# Single and Paired Substitutions in a Nanobody Against a Nuclear Pore Complex Subunit

The target is a nuclear pore complex subunit from Cytophagales, possibly one domain of it.

Target sequence: MYTAKGTESSPEIHLDFQKGLFRISGKSIPENPWEVYQPILDHLAEYQKAPISDTILEIELEFFNTSSSKMLLDIINELEKIHAANKSNVLIKWMYNDEDMMEVGEDFKYLLSVPFELINVS

Starting nanobody, with both chains numbered sequentially as shown: QVQLVESGGGLVQPGRSLRLSCAASGYRLRLFTIAWYRQAPGKQRELVASIALYDITNYADSVKGRFTISRDNGKNTVYLQMNSLKPEDTAVYYCNVVEFNYWGQGTQVTVSS

A model of the two together, with the target as the first chain:
């Protein structure tokens, strides 16, 4: 399991490899997005070798910047590869509480082939 | 396959206006920072304006109050409205997706009498 505690500028991260349950939540406006998101990519490089049968990524961000957009897309693309290779049944859950975040989630969904659900949590 | 296409350049007299367009395929421009840069002959390429998530904009001091960057998410297009054009604005204008460092081919703007 990998965890990172959320701050005012960085998200809370939970990666449970045994359950295939990954969660990114809070705010993401880091000065150094690599320090926040590269550990996730590194862990996914190991996970993809022998993933669990069902993998869920939950994203519930209140606010994030465009450098986080790129890192999130990179993470989801790695999961999309696992899905396309039939190594795991991957589902992305985009959780939103306002229209702006819903529309951003739709833009991510548009770019991706992986199963992607938009979930209203307001 | 990502493509950025700039359009709207031309020859205009000082004090006139032009609107540049940057249309994209293969990307959703809302997710990323889109910037207009310009390069005059013999000069370095310089930032003119940028627009990011939540319509956060930034402008070079030399264009503040005269240029406006905007986005139409439905058309997946970013615009640069250039008012009160001066000869000093003469340059090739480039659209750039900052996070991926993708560039269009540029569109020429010439301001002369």
């Amino acid at each position: 399991m990998y965890t990172a505690k959320g701050t005012e500028s960085s998200p809370e991260i939970h990666l449970d490899f045994q359950k295939g349950l990954f969660r990114i939540s809070g705010k993401s406006i880091p000065e150094n997005p690599w320090e926040v998101y590269q550990p996730i990519l590194d862990h996914l490089a190991e996970y993809q070798k022998a993933p669990i049968s069902d993998t869920i990524l939950e994203i519930e961000l209140e606010f994030f910047n465009t450098s986080s957009s790129k890192m999130l897309l990179d993470i989801i693309n790695e999961l999309e590869k696992i899905h396309a290779a039939n190594k795991s049944n991957v589902l992305i859950k985009w959780m939103y509480n306002d229209e702006d975040m819903m529309e951003v989630g739709e833009d991510f969904k548009y770019l991706l082939s992986v199963p992607f659900e938009l979930i209203n949590v307001s | 396959q990502v493509q950025l296409v700039e359009s709207g350049g031309g020859l205009v007299q000082p004090g006139r206006s032009l609107r540049l367009s940057c249309a994209a395929s293969g990307y959703r421009l809302r997710l990323f920072t889109i910037a207009w840069y310009r390069q005059a002959p013999g000069k370095q390429r310089e930032l003119v304006a940028s627009i990011a998530l939540y319509d956060i904009t930034n402008y070079a001091d030399s264009v503040k109050g005269r240029f406006t960057i905007s986005r139409d998410n439905g058309k997946n297009t970013v615009y640069l409205q250039m008012n009160s054009l001066k000869p000093e604005d003469t340059a090739v204008y480039y659209c750039n997706v900052v996070e991926f460092n993708y560039w269009g081919q540029g569109t020429q703007v010439t301001v002369s009498s």

The structures and binding outcomes below are all computational estimates from predicted interfaces; none has been measured.

## 1. Y54W

The first candidate changes Y54, in CDR2 of the binder, to tryptophan. In the starting design this tyrosine packs against F63 of the target. With the substitution, the modelled interface improves, and Y54W becomes the current lead. W54 keeps F63, adds packing on the target's D100, M101 and V104, and its side chain hydrogen-bonds to the backbone of F64. The likely reason is size: the larger aromatic ring system covers more of the target's surface.

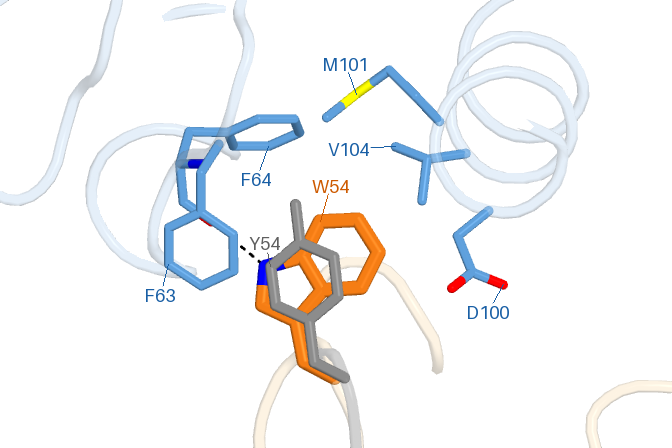
Close-up of Y54W with target residues F63, F64, D100, M101 and V104; the old side chain is gray, the new one orange and the target's residues blue. Dashes in these pictures mark polar contacts in a single prediction; some don't hold up in repeat predictions, and the text doesn't count them.

## 2. L31T

Here L31, in CDR1, becomes threonine. The leucine packs on the target's D107 and F108, while its backbone hydrogen-bonds to S69. The candidate is predicted to bind far worse, so the lead stays at Y54W. The model no longer places the binder reliably, which leaves no new contacts to compare. Threonine is smaller and more polar than leucine, but the contacts alone do not establish why the change costs so much.

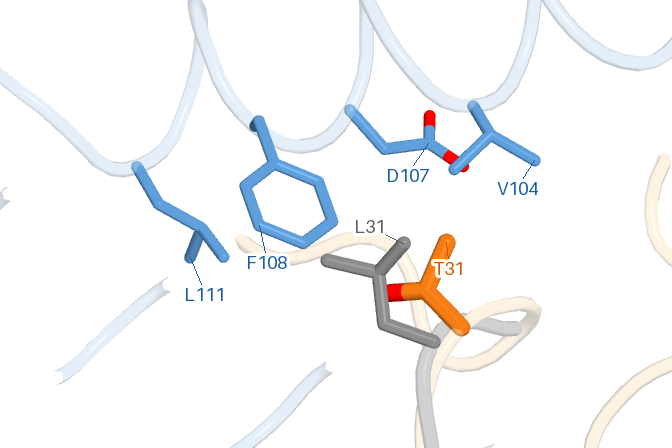
Close-up of L31T with target residues V104, D107, F108 and L111.

## 3. L53W/E99T

Two substitutions are made together: L53W in CDR2 and E99T in CDR3. In the lead, L53 packs on F64 and T66 and makes a backbone hydrogen bond to T66; E99 packs on T66 and K70. Predicted affinity falls sharply, and the lead is unchanged. The binding pose is again uncertain. E99T removes a negative charge beside the positively charged K70, which may contribute, but the pair cannot be separated here.

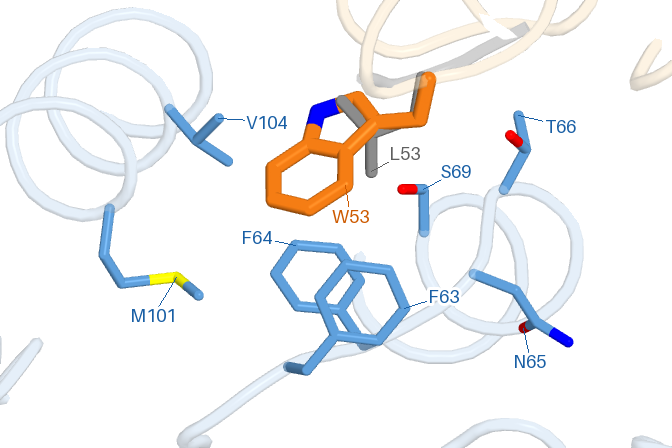
Close-up of L53W, with the variant laid onto the earlier design's pose, and target residues F63, F64, N65, T66, S69, M101 and V104.

## 4. W54K

This candidate replaces W54 with lysine. The tryptophan packs on F63, D100, M101 and V104 of the target and hydrogen-bonds to the backbone of F64. The substitution is predicted to be strongly deleterious, and W54 stays in the lead. K54 forms a salt bridge with D100 but gives up the tryptophan's other contacts. Nearby, T33 and E99 each gain a hydrogen bond to T66. These polar gains probably do not make up for the lost aromatic surface.

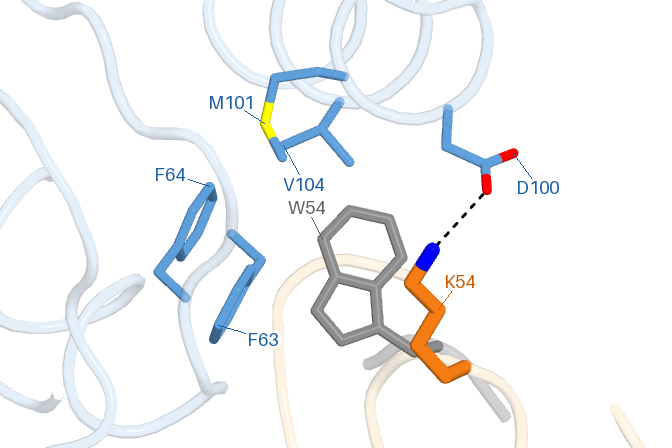
Close-up of W54K with target residues F63, F64, D100, M101 and V104.

## 5. L31F/F32L

Two neighbouring CDR1 residues change at once, L31 to phenylalanine and F32 to leucine. L31 packs on D107 and F108 and hydrogen-bonds through its backbone to S69; F32 packs on S69 and K70. The pair ranks far worse than the current lead, which is retained. No dependable placement emerges from the model. The substitutions move an aromatic ring from one position to the next, so the result may reflect a misplaced ring, though neither change can be judged alone.

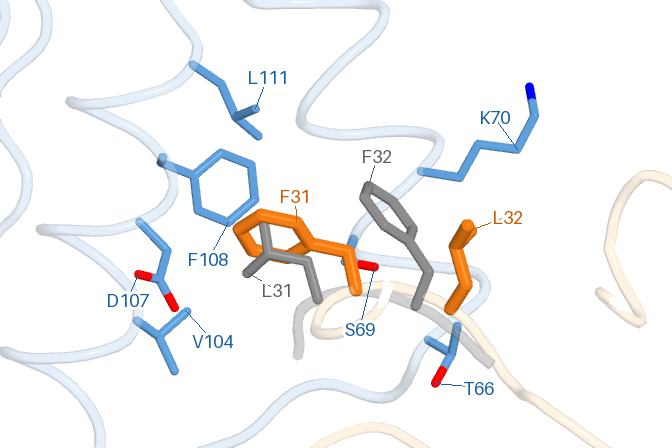
Close-up of L31F and F32L with target residues T66, S69, K70, V104, D107, F108 and L111.

## 6. L31S

Position 31 is changed again, this time from leucine to serine. The leucine's contacts are those already described: packing on D107 and F108, and a backbone hydrogen bond to S69. The modelled interface improves, and L31S joins Y54W in the current lead.

The binder also shifts on the target. S31 packs on V104 and D107 and hydrogen-bonds to D107. R30 gains a salt bridge with E106, while R28 loses its salt bridge with D107. A small polar residue seems to suit this spot beside an acidic side chain. Polarity cannot be the whole explanation, since threonine, also polar but slightly larger, was predicted to do much worse in the earlier lead.

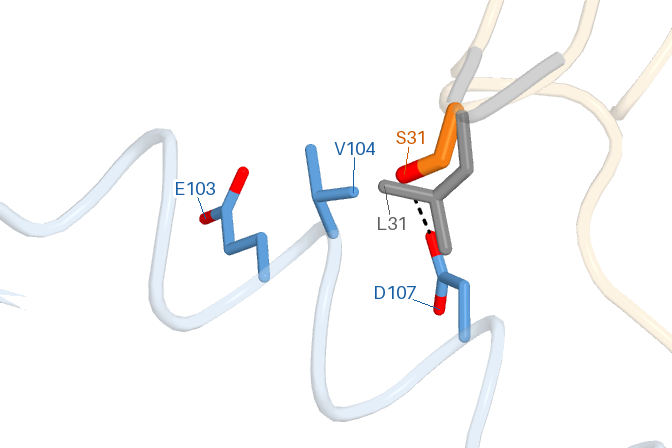
Close-up of L31S, with the old binder laid onto the new pose, and target residues E103, V104 and D107.

## 7. W54Y

W54 is returned to tyrosine in the shifted pose, where the tryptophan packs on F63 and M101. The substitution is predicted to be about neutral, and the lead keeps W54. Y54 holds F63 but loses M101. The tryptophan had already lost part of its earlier contact area in the shift, so its extra size probably matters less here.

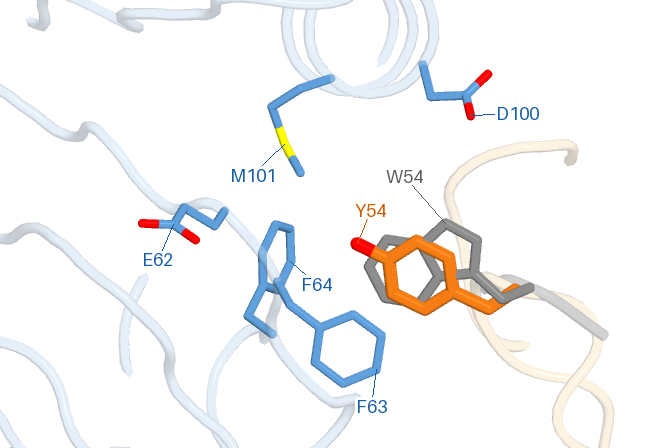
Close-up of W54Y with target residues E62, F63, F64, D100 and M101.

## 8. R28K/R30H

Two basic CDR1 residues are altered. R28 has only marginal contact with D107, whereas R30 packs on E103 and D107 and forms salt bridges with E103, E106 and D107. The candidate is predicted to bind far worse, and both arginines remain in the lead. K28 sits much as R28 did. H30 keeps only a hydrogen bond to D107, and Y102 loses its packing on L111. Histidine is largely uncharged near neutral pH, so weaker attraction to the acidic cluster is a plausible cause, although R30H was not tested alone.

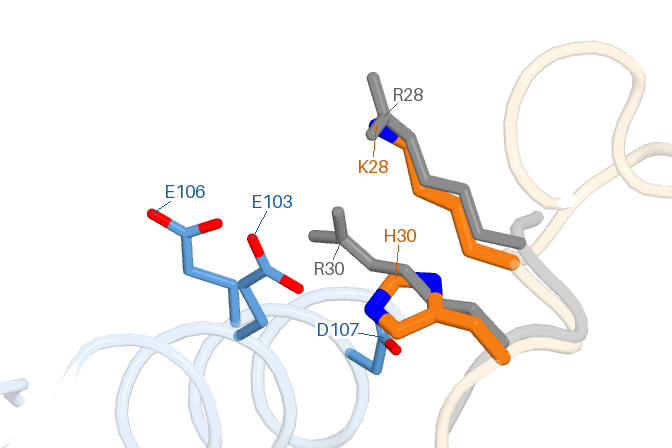
Close-up of R30H and R28K with target residues E103, E106 and D107.

## 9. F32L/F100W

This candidate joins F32L in CDR1 to F100W in CDR3. In the shifted pose, F32 packs on D107, F108 and L111, and F100 packs on L73, F108, L111 and L112. Predicted affinity drops by a large margin, leaving the lead as it was. The model does not settle on a trustworthy pose. Both residues share F108 and L111, so a disturbance at either could affect the same patch, and the pair does not show which change is responsible.

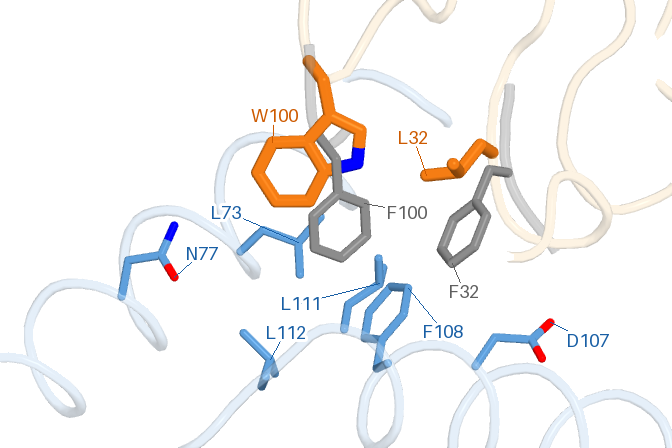
Close-up of F100W and F32L with target residues L73, N77, D107, F108, L111 and L112.

## 10. W54Y/F100W

F100W appears again, now paired with W54Y. W54 packs on F63 and M101, and F100 on L73, F108, L111 and L112. The candidate ranks better than the current lead and replaces it, so the lead now carries Y54, S31 and W100. Y54 keeps F63, W100 touches the same four residues as the phenylalanine did, and Y102 loses L111. Because W54Y alone was about neutral, the gain points towards F100W, perhaps through the larger aromatic surface of tryptophan, but F100W was not tested alone.

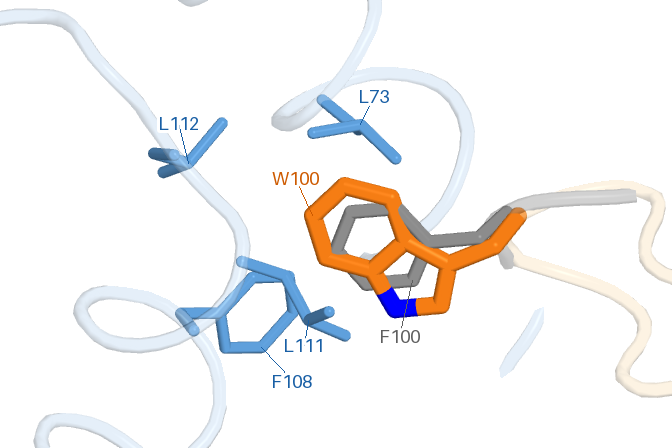
Close-up of F100W with target residues L73, F108, L111 and L112.

## 11. R30K/S31T

Both substitutions fall in CDR1. R30 packs on E103 and D107 and has salt bridges with E103, E106 and D107; S31 packs on V104 and D107 and hydrogen-bonds to D107. Together they are predicted to be severely deleterious, and the lead stands. K30 retains only E103, while T31 keeps its earlier contacts and adds packing on E103. W100 also loses F108. The loss of two charged partners at position 30 is a likely contributor, but the effects of the two edits remain entangled.

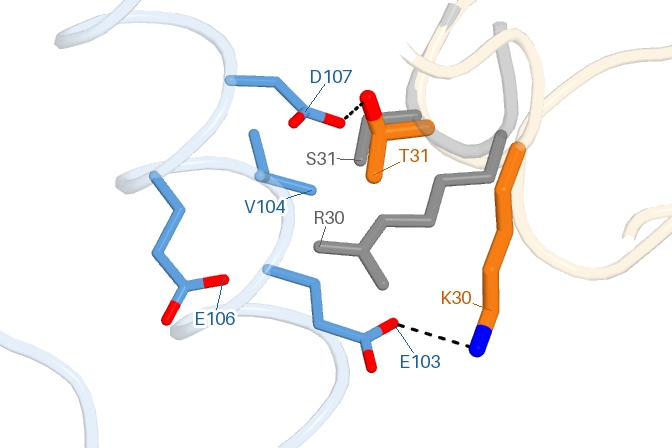
Close-up of S31T and R30K with target residues E103, V104, E106 and D107.

## 12. S31T/L53A

S31T returns, this time with L53A in CDR2. S31 contacts V104 and D107, including a hydrogen bond to D107, and L53 packs on F64 and V104. The modelled interface deteriorates greatly, and neither edit enters the lead. The predicted placement is unreliable. Alanine offers much less hydrophobic surface than leucine, which may matter beside F64 and V104, but the share due to each edit is unknown.

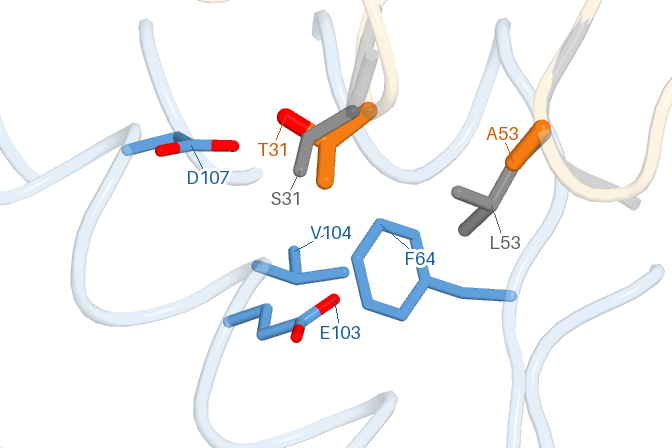
Close-up of S31T and L53A, with the variant laid onto the earlier design's pose, and target residues F64, E103, V104 and D107.

## 13. F32Y

F32, packed on D107, F108 and L111 of the target, becomes tyrosine. This single substitution is predicted to bind far worse, so phenylalanine stays. The model offers no convincing pose for the variant. Tyrosine preserves the aromatic ring but adds a polar hydroxyl, which may be poorly tolerated next to F108 and L111.

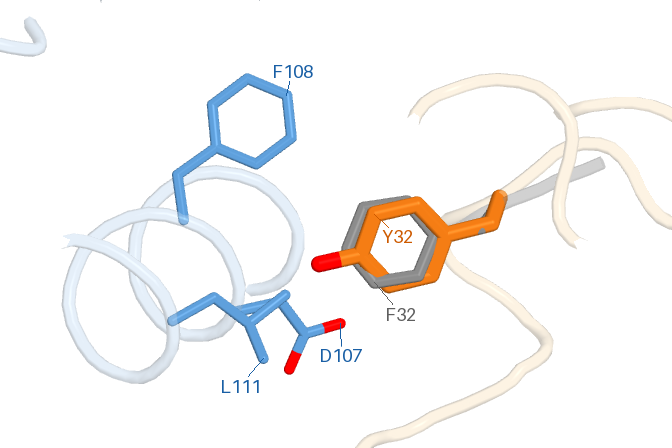
Close-up of F32Y with target residues D107, F108 and L111.

## 14. F32L

The same phenylalanine is now changed to leucine, with nothing else altered. Its contacts are again D107, F108 and L111. The candidate ranks far below the current lead, which does not change. As with tyrosine, the pose cannot be trusted. Leucine is hydrophobic but not aromatic, so the position appears to need more than greasiness. The result also suggests that F32L could have been enough to spoil its earlier pairing with F100W.

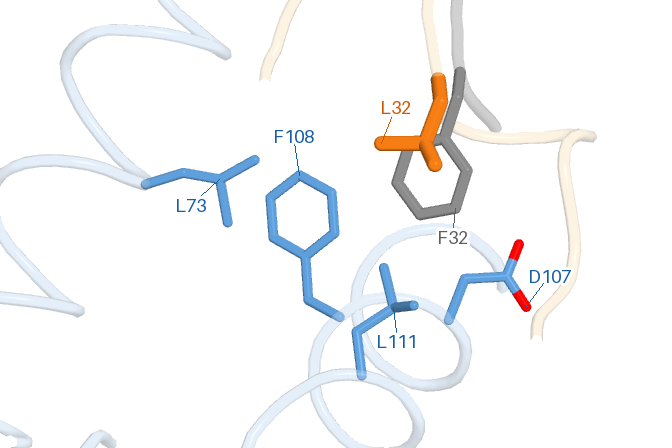
Close-up of F32L with target residues L73, D107, F108 and L111.

## 15. G26P

G26, at the start of CDR1, becomes proline. Its backbone hydrogen-bonds to Y110 of the target. Predicted affinity falls steeply, and glycine is kept. P26 packs on Y110 without that hydrogen bond; W100 loses L73 and F108, while E99 gains packing on K70. Proline is much more rigid than glycine, so a disturbed loop is a reasonable inference.

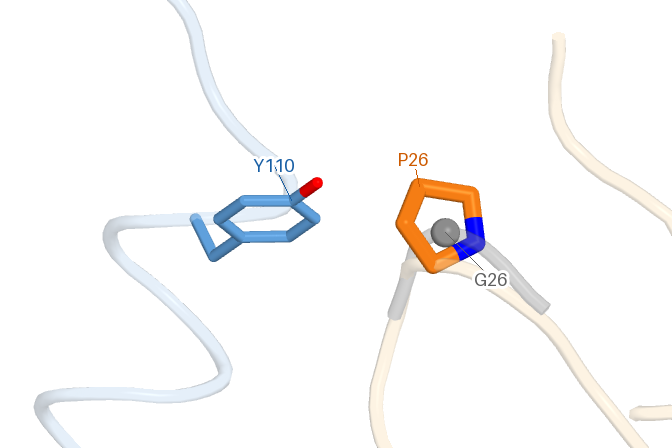
Close-up of G26P with target residue Y110.

## 16. S31R/Y54N

This candidate combines S31R in CDR1 with Y54N in CDR2. S31 packs on V104 and D107 and hydrogen-bonds to D107; Y54 packs on F63. The pair is predicted to bind much worse, and the lead is retained. No reliable arrangement is found. Arginine's charge might seem suited to D107, but it is far bulkier than serine, and asparagine lacks the aromatic ring that meets F63. Either change could be involved.

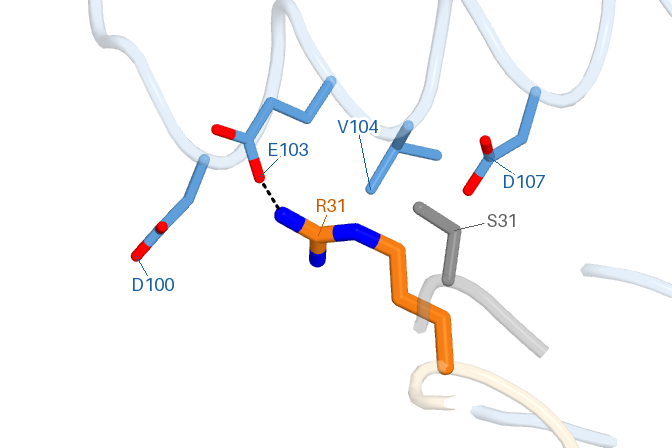
Close-up of S31R with target residues D100, E103, V104 and D107.

## 17. Y27I/T33E

Two more CDR1 residues change together. Y27 packs on Y110 and L111, and T33 packs on T66 and hydrogen-bonds to it. The modelled interface improves, and both substitutions enter the lead. I27 keeps L111 but not Y110, while E33 preserves both of the threonine's interactions with T66. Elsewhere, E99 gains packing on T66 and K70, and G26 loses its backbone hydrogen bond to Y110, so that bond is evidently not indispensable. The contacts at the edited positions do not explain the gain, and neither edit can claim it alone.

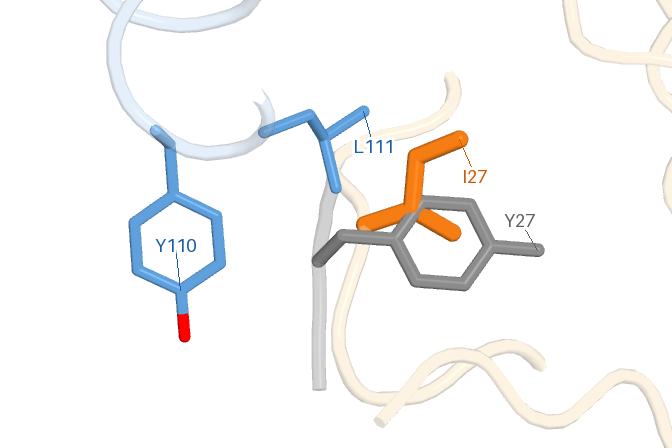
Close-up of Y27I with target residues Y110 and L111.

## 18. E99L

E99, in CDR3, is replaced by leucine. The glutamate packs on T66 and K70. The substitution is predicted to be highly deleterious, and E99 remains. L99 packs on S69, K70 and L73, but R30 loses its packing on E103 and D107 and its salt bridge with E106. Removing a negative charge beside K70 is a likely part of the cost, since the added hydrophobic contact does not rescue the candidate.

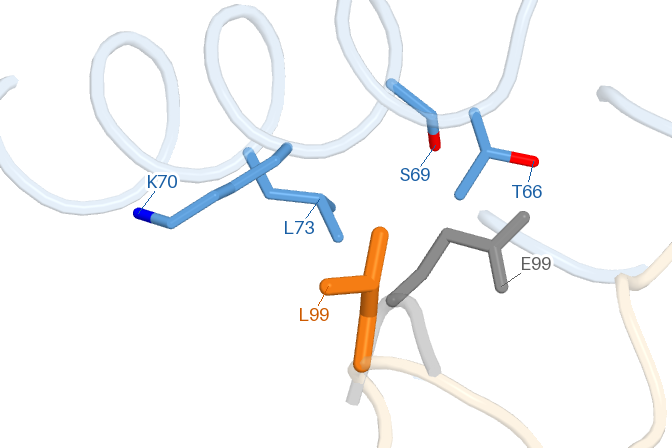
Close-up of E99L with target residues T66, S69, K70 and L73.

## The final design

The overall best is the lead formed by Y27I/T33E. It differs from the starting design by Y27I, L31S, T33E and F100W; position 54 is tyrosine, as at the outset. It is predicted to bind far better than the starting design, with a confidently modelled interface.

Final sequence: QVQLVESGGGLVQPGRSLRLSCAASGIRLRSFEIAWYRQAPGKQRELVASIALYDITNYADSVKGRFTISRDNGKNTVYLQMNSLKPEDTAVYYCNVVEWNYWGQGTQVTVSS

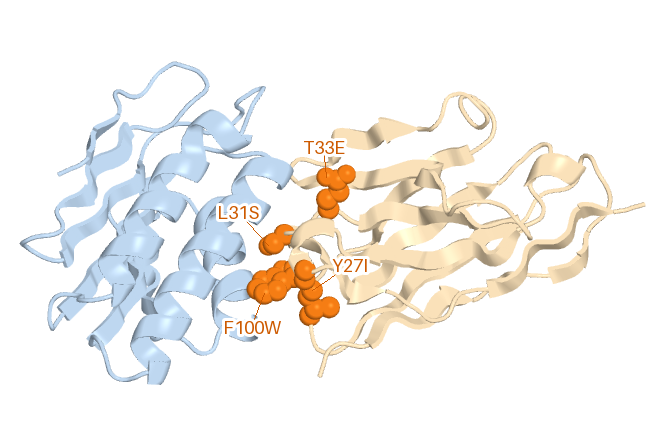
The whole final complex, with the target pale blue, the binder pale orange, and the side chains that differ from the start (Y27I, L31S, T33E and F100W) as orange spheres.

## What this target wants from a binder

The predictions favor a binder that matches two different surfaces. Against the target's acidic cluster of E103, E106 and D107, position 30 is best kept as arginine; lysine and histidine both accompanied large predicted losses, though never alone. Next to it, position 31 favors serine, small and polar. Threonine ranked far worse alone in the earlier pose and in two later pairs, and the bulkier phenylalanine and arginine also did poorly in pairs.

Around F108 and L111, the predictions favor aromatic side chains. Position 32 has the clearest requirement: phenylalanine, since both leucine and tyrosine were strongly unfavorable as single changes. Tryptophan at position 100 looks favorable, with the caveat that it entered alongside W54Y. At position 54, an aromatic residue facing F63 is favored; tyrosine and tryptophan are nearly equivalent in the later pose, while lysine was much worse in the earlier one.

Near T66 and K70, glutamate at position 99 is worth keeping, because leucine alone was costly. Glutamate at position 33 and isoleucine at position 27 are favored only as a pair. Leucine at position 53 is the prudent choice beside F64 and V104, although its replacements were tested only in combinations. Proline at position 26 is best avoided. More broadly, a new contact or charge pair is not enough if it costs the aromatic packing or the arginine's hold on the acidic cluster.